Q: The target is the BppU N-terminal domain-containing protein from Dehalococcoidia bacterium CG2_30_46_9.

Target sequence: MTVTIKSLKDGQLPSSKTTLYTVPAATQTVINRIRLVNTNSTAETINLYFKASGGTSRRIIPEDYSLAAKALFVMDDVLTMEVSDVVEGDTTTVSKVDYVISGAENS

Starting antibody Fv: VH: EVQLVESGGALVQPGRSLRLSCAASGFTFSDYAMHWVRQAPGKGLEWVSGINLHGSYTGYADSVKGRFTISRDNAKNSLYLQVNSLRAEDTALYYCVKDGIVYSSNGNPNTTRAYWGQGTLVTVSS VL: DIVMTQFPLSLPVTPGEPASISCRSSQSLVGGYGNILLDWYLQKPGQSPQLLIYLLSNRFSGVPDRFSGSGSGTDFTLKISRVEAEDVGVYYCMQILEQPTFGQGTRLEIK

The predicted pose of the binder on its target:
Amino acid sequence: MTVTIKSLKDGQLPSSKTTLYTVPAATQTVINRIRLVNTNSTAETINLYFKASGGTSRRIIPEDYSLAAKALFVMDDVLTMEVSDVVEGDTTTVSKVDYVISGAENS
Amino acid sequence: EVQLVESGGALVQPGRSLRLSCAASGFTFSDYAMHWVRQAPGKGLEWVSGINLHGSYTGYADSVKGRFTISRDNAKNSLYLQVNSLRAEDTALYYCVKDGIVYSSNGNPNTTRAYWGQGTLVTVSS
Amino acid sequence: DIVMTQFPLSLPVTPGEPASISCRSSQSLVGGYGNILLDWYLQKPGQSPQLLIYLLSNRFSGVPDRFSGSGSGTDFTLKISRVEAEDVGVYYCMQILEQPTFGQGTRLEIK
Repeated sequence: MTVTIKSLKDGQLPSSKTTLYTVPAATQTVINRIRLVNTNSTAETINLYFKASGGTSRRIIPEDYSLAAKALFVMDDVLTMEVSDVVEGDTTTVSKVDYVISGAENS
Repeated sequence: EVQLVESGGALVQPGRSLRLSCAASGFTFSDYAMHWVRQAPGKGLEWVSGINLHGSYTGYADSVKGRFTISRDNAKNSLYLQVNSLRAEDTALYYCVKDGIVYSSNGNPNTTRAYWGQGTLVTVSS
Repeated sequence: DIVMTQFPLSLPVTPGEPASISCRSSQSLVGGYGNILLDWYLQKPGQSPQLLIYLLSNRFSGVPDRFSGSGSGTDFTLKISRVEAEDVGVYYCMQILEQPTFGQGTRLEIK
């Protein structure tokens, strides 16, 4: 087995609830941090979710959290994830909120 | 399959109000931002309003701010547009529009205005 | 607001020949990760608009490969390699960097 510490995914939040990261086959994932930066000049309304494979989306930050213009948000609670589990997210405006998901994959 | 069915368009006099509705089916309605886009007869497309997943954020084109109100009822899978103080320039076919999820070449997700209804016609004339 | 300008506004073509439609934005449409936030739509006569191209150059599901998009931060082109009768309609570019705005449309007609 091999543990890889890495940026699991980076990008910008879409404007509808969308999968950001999927645990690869034969892998277990630990997320230790998700960073969000609002690059917009106005507030953005953000959401993040965990969904187990075959399960229901569960919020991992408050619903419709108001992230102020130019502000940083950090979700630093550890998430442990199995094959095909996903992180989902959304904001109000595409290409305005950067995200970085950091952790380790054990394969 | 995604289905969006608009209703509520009518012929009305200036200054009157209408409530436009869009019945959605074939997808999880509460997962998607929704929009209204209009098209005046013989003219181009104009984005009118948008609403996020649960209605905590709404946006409006300057031409309709203060007169139009977008709302949604996720329990009824329905999108609404309350159109008040109607003017001749509001005469248009009003489309209900659902975002689609798309992926860039590096696999990052995005959303775009992918699915459109048939439209409901609002005619404002004296 | 970001102004989108299309040209030509009317484009008569002979079936089987290529066509090219231009769109220009009043400011760069490059997003934070290098994506160009420009979509193309076709509205066939009597129909609702349908998405053709998203994020500058990506064909939406079911769109024939004769359609392609390209461009830079402010100048964009939709190309049809071989025009068919079913391609008749009005083509719109739309930006999604801010509140969405559309070009005025380009009417493609068969001679």

A: All structures and binding changes discussed here are computed predictions, not laboratory measurements.

Q: With each chain numbered sequentially, what does heavy Thr111Ser in CDR-H3 do in the first round?

A: The modelled interaction stays about the same, so the starting design remains the reference, the best so far on which each round builds. Like threonine, serine hydrogen-bonds to the side chain and backbone of target Ser15. Its packing shifts from target Pro14 and Ser16 to Ser15, and light Leu97 loses a backbone hydrogen bond to target Lys96. The hydroxyl seems to matter more here than the methyl group.

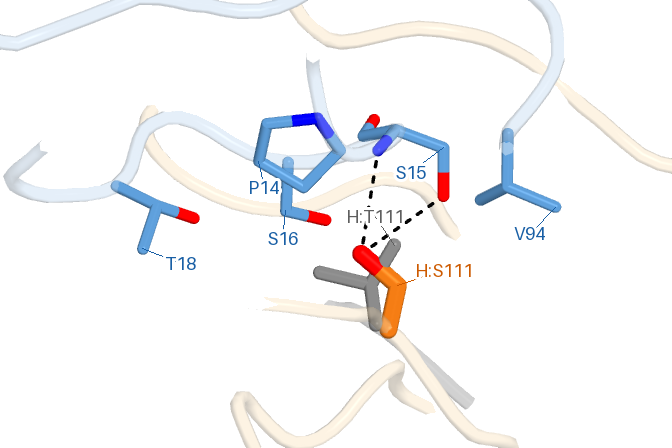
Heavy Thr111Ser beside target Pro14, Ser15 and Ser16, with the old side chain gray, the new one orange and target residues blue. In every panel, a dashed line is a polar contact in that particular model; some don't hold up in repeat predictions, and the text doesn't count them.

Q: What about heavy Asp31Ser in CDR-H1 with heavy His54Arg in CDR-H2?

A: The pair is expected to hurt badly, and is dropped. In the reference, heavy Asp31 forms a salt bridge with target Lys17, while heavy His54 hydrogen-bonds to target Arg59 and rests against Glu63. The variant has no reliable placement. Removing a charge pair and bringing two arginines together could each be costly.

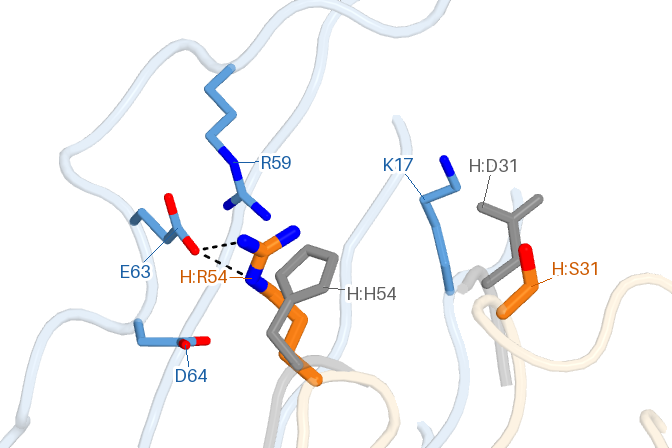
Heavy His54Arg and Asp31Ser with target Lys17, Arg59, Glu63 and Asp64.

Q: How do heavy Asp31Glu and Tyr32Glu in CDR-H1 fare with heavy Ile101Val and Thr111Ile in CDR-H3?

A: The modelled interaction gets much weaker, and the reference stands. Originally, heavy Asp31, Tyr32 and Ile101 lie against target Lys17, Ser16 and Thr18, respectively. The new contacts are uncertain, but isoleucine at heavy 111 has no hydroxyl to offer target Ser15. That is one plausible cause among four substitutions.

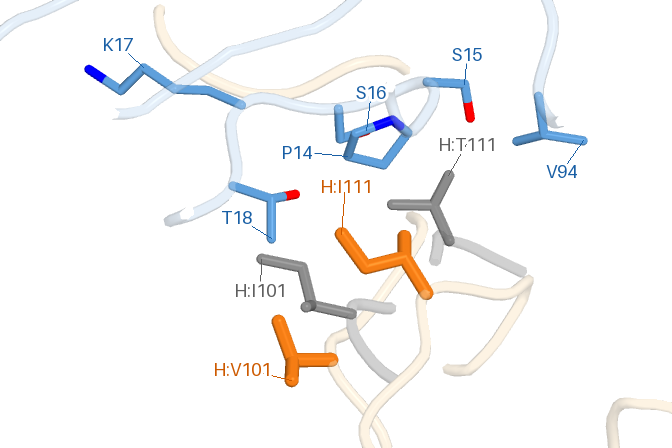
Heavy Thr111Ile and Ile101Val laid onto the reference pose, near target Pro14 through Thr18.

Q: And heavy Ala33Pro in CDR-H1, together with heavy Thr111Ser?

A: This is expected to hurt severely, so neither is kept. No dependable complex emerges. Since the serine alone is about neutral, suspicion falls on proline. Heavy Ala33 hydrogen-bonds through its backbone to target Ser16, and proline, which lacks an amide hydrogen and restricts the backbone, could disrupt that arrangement.

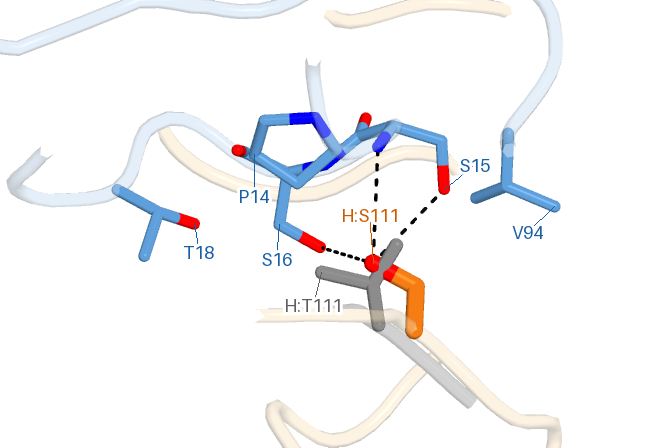
Heavy Thr111Ser with target Pro14, Ser15, Ser16, Thr18 and Val94.

Q: What happens with heavy Asp31Gln alone?

A: The modelled interaction gets weaker, and aspartate stays. Glutamine still lies against target Lys17 and preserves the hydrogen bond between their backbones, but being neutral it cannot form the salt bridge. Heavy Tyr32 also loses its packing against target Ser16. This suggests that the negative charge contributes something beyond shape.

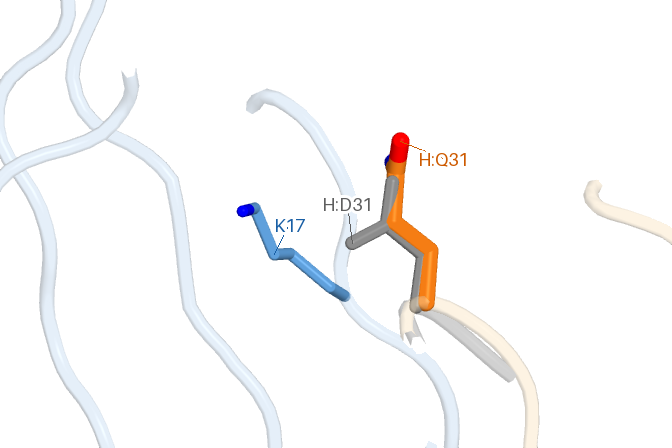
Heavy Asp31Gln next to target Lys17.

Q: The next round combines heavy Ser56Asn in CDR-H2, heavy Thr111Lys, light Tyr33Glu in CDR-L1 and light Leu97Glu in CDR-L3. What is the result?

A: A far weaker modelled interaction, leaving the reference in place. There, heavy Ser56 hydrogen-bonds to target Asp64, light Tyr33 covers target Asp10 through Gln12, and the light Leu97 backbone bonds to target Lys96. The variant's geometry is unresolved. Lysine may be too long to fit beside target Ser15, and light Glu33 might repel target Asp10.

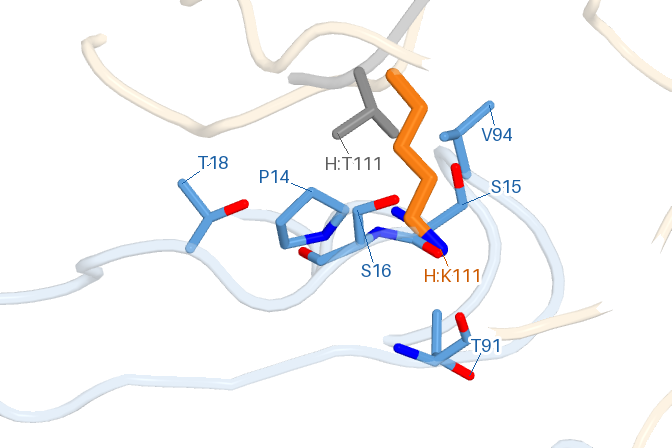
Heavy Thr111Lys superimposed on the reference pose, near target Pro14, Ser15, Ser16 and Val94.

Q: What of heavy Asn52Ile in CDR-H2 and heavy Ile101Leu, plus light Gly32Arg and Leu37Val in CDR-L1?

A: Together they are expected to hurt greatly, and are discarded. Heavy Ile101 normally sits against target Thr18. The others only graze the surface: heavy Asn52 near target Thr45, Asp64 and Thr92, light Gly32 near target Gln12, and light Leu37 near target Ser95. Arginine in place of glycine could crowd the loop, but without a trustworthy structure the cause remains open.

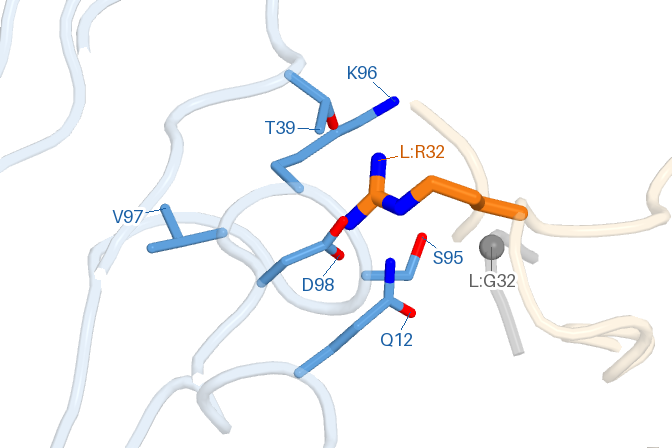
Light Gly32Arg laid onto the reference pose, with target Gln12, Thr39 and Ser95 through Asp98.

Q: How does heavy Asp99Glu in CDR-H3 compare?

A: It is expected to help, and this design becomes the reference. Both acids hydrogen-bond to target Ser15 and Ser16. Glutamate's extra methylene may let the carboxylate reach them with better geometry, though the contacts alone do not explain the gain. Meanwhile, light Ile96 loses its packing against target Val94, and light Leu97 its backbone bond to target Lys96.

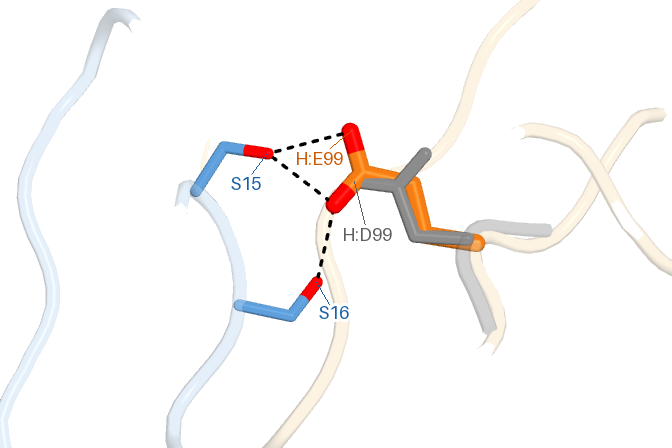
Heavy Asp99Glu with target Ser15 and Ser16.

Q: On that background, what do heavy Ala33Met and Thr111Ser do with light Tyr33Ala and, in CDR-L3, light Ile96Asn?

A: The modelled interaction gets stronger, and all four join heavy Glu99 in the reference. Heavy Met33 retains the backbone bond to target Ser16 while its longer, flexible side chain reaches target Ser15 and Thr92. Heavy Ser111 keeps the hydrogen bonds to target Ser15.

Light Ala33 gives up the tyrosine's contacts with target Asp10 and Gly11 but gains a backbone hydrogen bond to Gln12. Light Asn96, like the isoleucine, only brushes target Val94. Elsewhere, CDR-H3 packs more extensively along target Pro14 through Ser16, while heavy Leu53 eases away from target Lys17 and Asp90. A closer fit around the serines may be responsible, but no single substitution can take the credit.

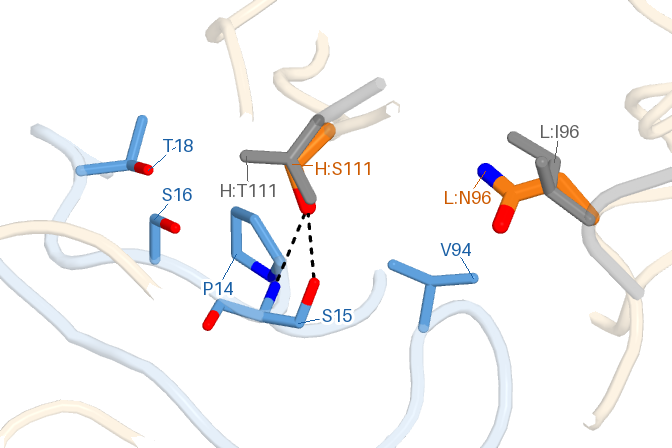
Heavy Thr111Ser and light Ile96Asn with target Pro14, Ser15, Ser16 and Val94.

Q: What does light Gly31Asn in CDR-L1 do?

A: It is expected to hurt, so glycine is retained. Glycine scarcely meets target Ser95, whereas asparagine packs against it and hydrogen-bonds to target Gln12. However, heavy Glu99 loses its packing against target Ser15. The added contacts may come at the expense of loop shape or fit elsewhere.

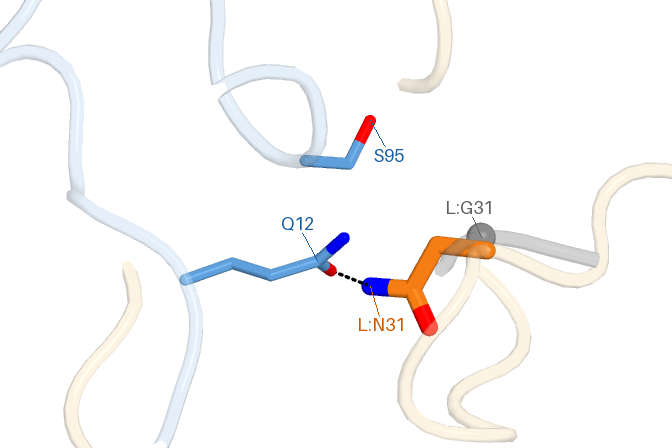
Light Gly31Asn with target Gln12 and Ser95.

Q: And light Leu97Ser?

A: The modelled interaction weakens, and the reference keeps leucine, which lies loosely by target Thr93, Val94 and Lys96. Serine gains a backbone hydrogen bond to target Lys96, but heavy Pro109 no longer packs against target Pro14. A small shift in how the antibody sits could outweigh the new bond.

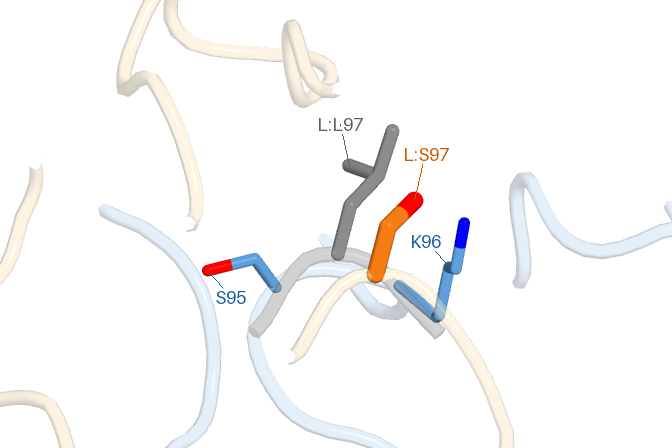
Light Leu97Ser beside target Ser95 and Lys96.

Q: How about heavy Asp31Glu and Tyr32Val, heavy Tyr57Thr in CDR-H2, and light Gly32Ala?

A: This set is expected to hurt and is not carried forward. Heavy Glu31 preserves the salt bridge to target Lys17, and heavy Thr57 stays against target Thr92 while adding a hydrogen bond to Thr45. Heavy Val32, though, hardly reaches target Ser16, where the tyrosine rests, and light Ala32 remains peripheral.

Heavy Leu53 and His54 gain contacts, but CDR-H3 loses packing at target Pro14 and Ser15, and light Ala33 loses its bond to target Gln12. The losses seem to outweigh the gains, with no one substitution isolated.

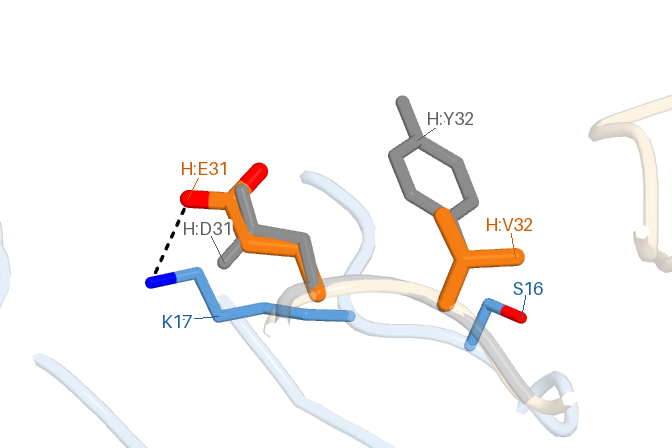
Heavy Asp31Glu and Tyr32Val with target Ser16 and Lys17.

Q: What follows from heavy Met33Thr, His54Gln, Pro109Thr and Ser111Gln, spread across the three heavy loops?

A: The modelled interaction becomes far weaker, and none is adopted. In the reference, heavy Met33, Pro109 and Ser111 all engage the target stretch from Pro14 to Thr18, while heavy His54 makes only glancing contact. The variant cannot be placed with confidence. Losing methionine's reach, proline's rigidity or serine's compact hydroxyl could each contribute.

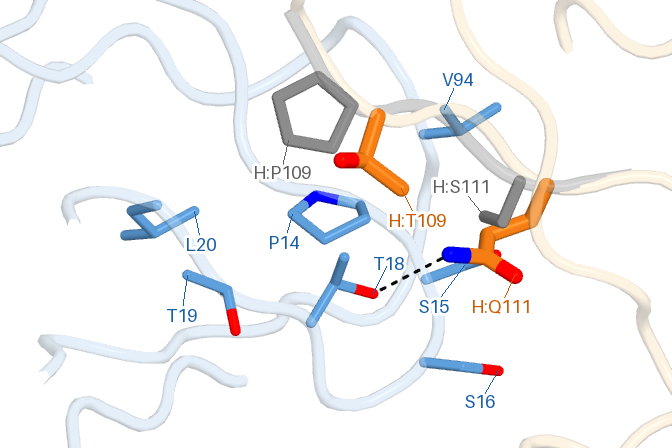
Heavy Pro109Thr and Ser111Gln near target Pro14, Ser15, Ser16 and Thr18.

Q: What is the effect of heavy Asn108Gln in CDR-H3?

A: Essentially no change is expected, so the reference stays. Asparagine hydrogen-bonds to target Lys9, and the longer glutamine bonds to the backbone of target Asp10 instead. It looks like an even trade between polar contacts.

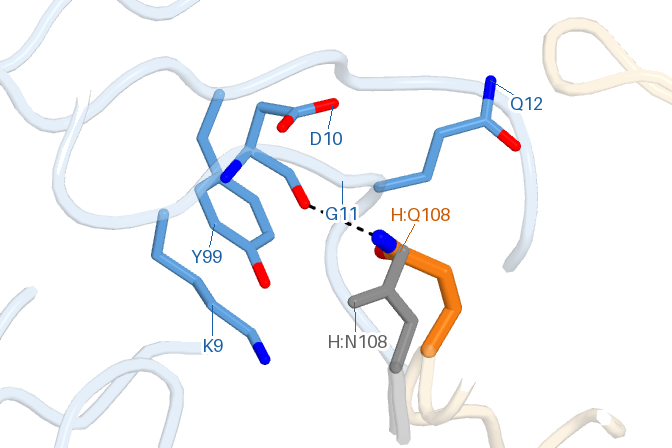
Heavy Asn108Gln with target Lys9 through Gln12 and Tyr99.

Q: How does light Gly31Leu fare?

A: It makes the modelled interaction weaker and is set aside. Leucine packs against target Ser95 and Lys96, where glycine offers almost nothing, and further contacts appear elsewhere, yet light Ala33 loses its backbone bond to target Gln12. Since both a polar and a nonpolar replacement are expected to hurt, glycine's small size or backbone freedom probably suits this position.

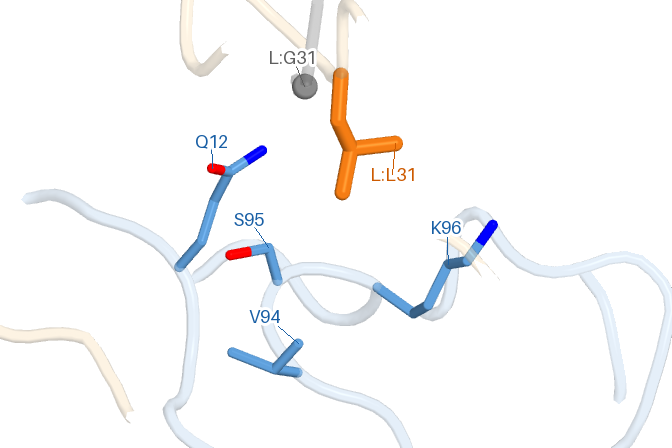
Light Gly31Leu with target Gln12, Val94, Ser95 and Lys96.

Q: What about heavy Asp31Gly and Tyr32His in CDR-H1 with heavy Leu53Phe and Tyr57Trp in CDR-H2?

A: They are expected to hurt a great deal, and the reference is unchanged. No clear binding arrangement is predicted. Glycine cannot make the salt bridge to target Lys17, and histidine changes the ring facing target Ser16. The larger side chains at heavy 53 and 57 might also crowd the surface around target Asp90 and Thr92, but these effects cannot be separated.

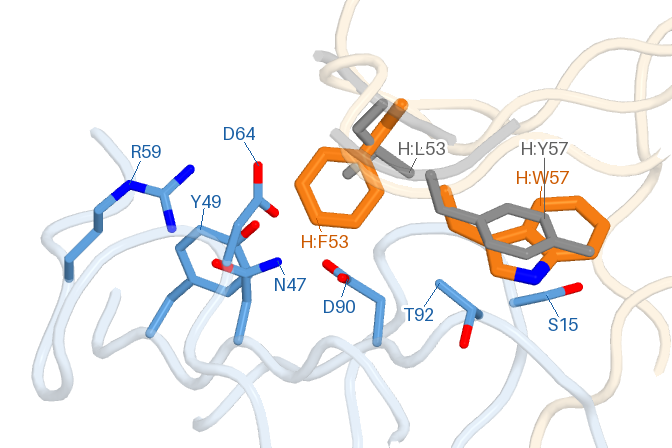
Heavy Tyr57Trp and Leu53Phe overlaid on the reference pose, near target Tyr49, Asp64, Asp90 and Thr92.

Q: And heavy Tyr32Phe with heavy Asn52His?

A: The modelled interaction gets stronger, making this the new reference. Heavy Phe32 still rests against target Ser16, so that contact does not need tyrosine's hydroxyl. Where heavy Asn52 only skims the target, histidine hydrogen-bonds to target Asp90 and the Thr91 backbone, and packs against Thr91 and Thr92.

Heavy His54 also gains a hydrogen bond and packing with target Asp64, while heavy Met33 loses its packing against target Thr92. A ring that can both pack and hydrogen-bond plausibly suits this polar patch, although neither substitution is assessed alone.

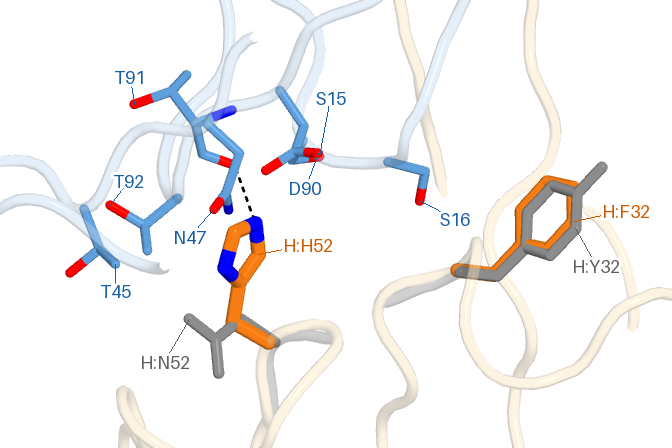
Heavy Asn52His and Tyr32Phe with target Ser16, Asp90, Thr91 and Thr92.

Q: Which design comes out best overall?

A: This one, with a modelled interaction far stronger than at the start and a confidently predicted interface. It carries heavy Tyr32Phe, Ala33Met, Asn52His, Asp99Glu and Thr111Ser, plus light Tyr33Ala and Ile96Asn.

Final sequence: VH: EVQLVESGGALVQPGRSLRLSCAASGFTFSDFMMHWVRQAPGKGLEWVSGIHLHGSYTGYADSVKGRFTISRDNAKNSLYLQVNSLRAEDTALYYCVKEGIVYSSNGNPNSTRAYWGQGTLVTVSS VL: DIVMTQFPLSLPVTPGEPASISCRSSQSLVGGAGNILLDWYLQKPGQSPQLLIYLLSNRFSGVPDRFSGSGSGTDFTLKISRVEAEDVGVYYCMQNLEQPTFGQGTRLEIK

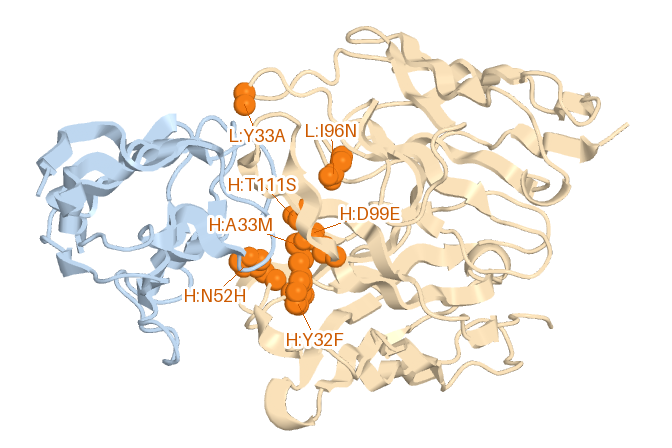
The whole final complex, with the target pale blue, the binder pale orange and side chains that differ from the start as orange spheres.

Q: What does this target want from a binder?

A: The predictions favor a close heavy-chain fit around the target loop from Pro14 to Lys17. On the heavy chain, that means an acid at 31 for the lysine, glutamate at 99 for the serines, and a small hydroxyl-bearing residue at 111. With evidence only from combined substitutions, they also favor an aromatic ring at heavy 32 and methionine at heavy 33, with heavy Ile101 and Pro109 packing alongside.

A second patch pairs heavy His52 with target Asp90 through Thr92, and heavy His54 and Ser56 with target Asp64, suggesting a preference for hydrogen-bonding side chains there. On the light chain, the predictions favor keeping Gly31 and Leu97, and accommodate Ala33 against target Gln12.

They argue against neutralizing heavy 31, putting proline at heavy 33 or enlarging light 31, and more tentatively against bulky residues at heavy 111. Extra contacts elsewhere are not expected to help if they loosen the fit around the target's Ser15 and Ser16.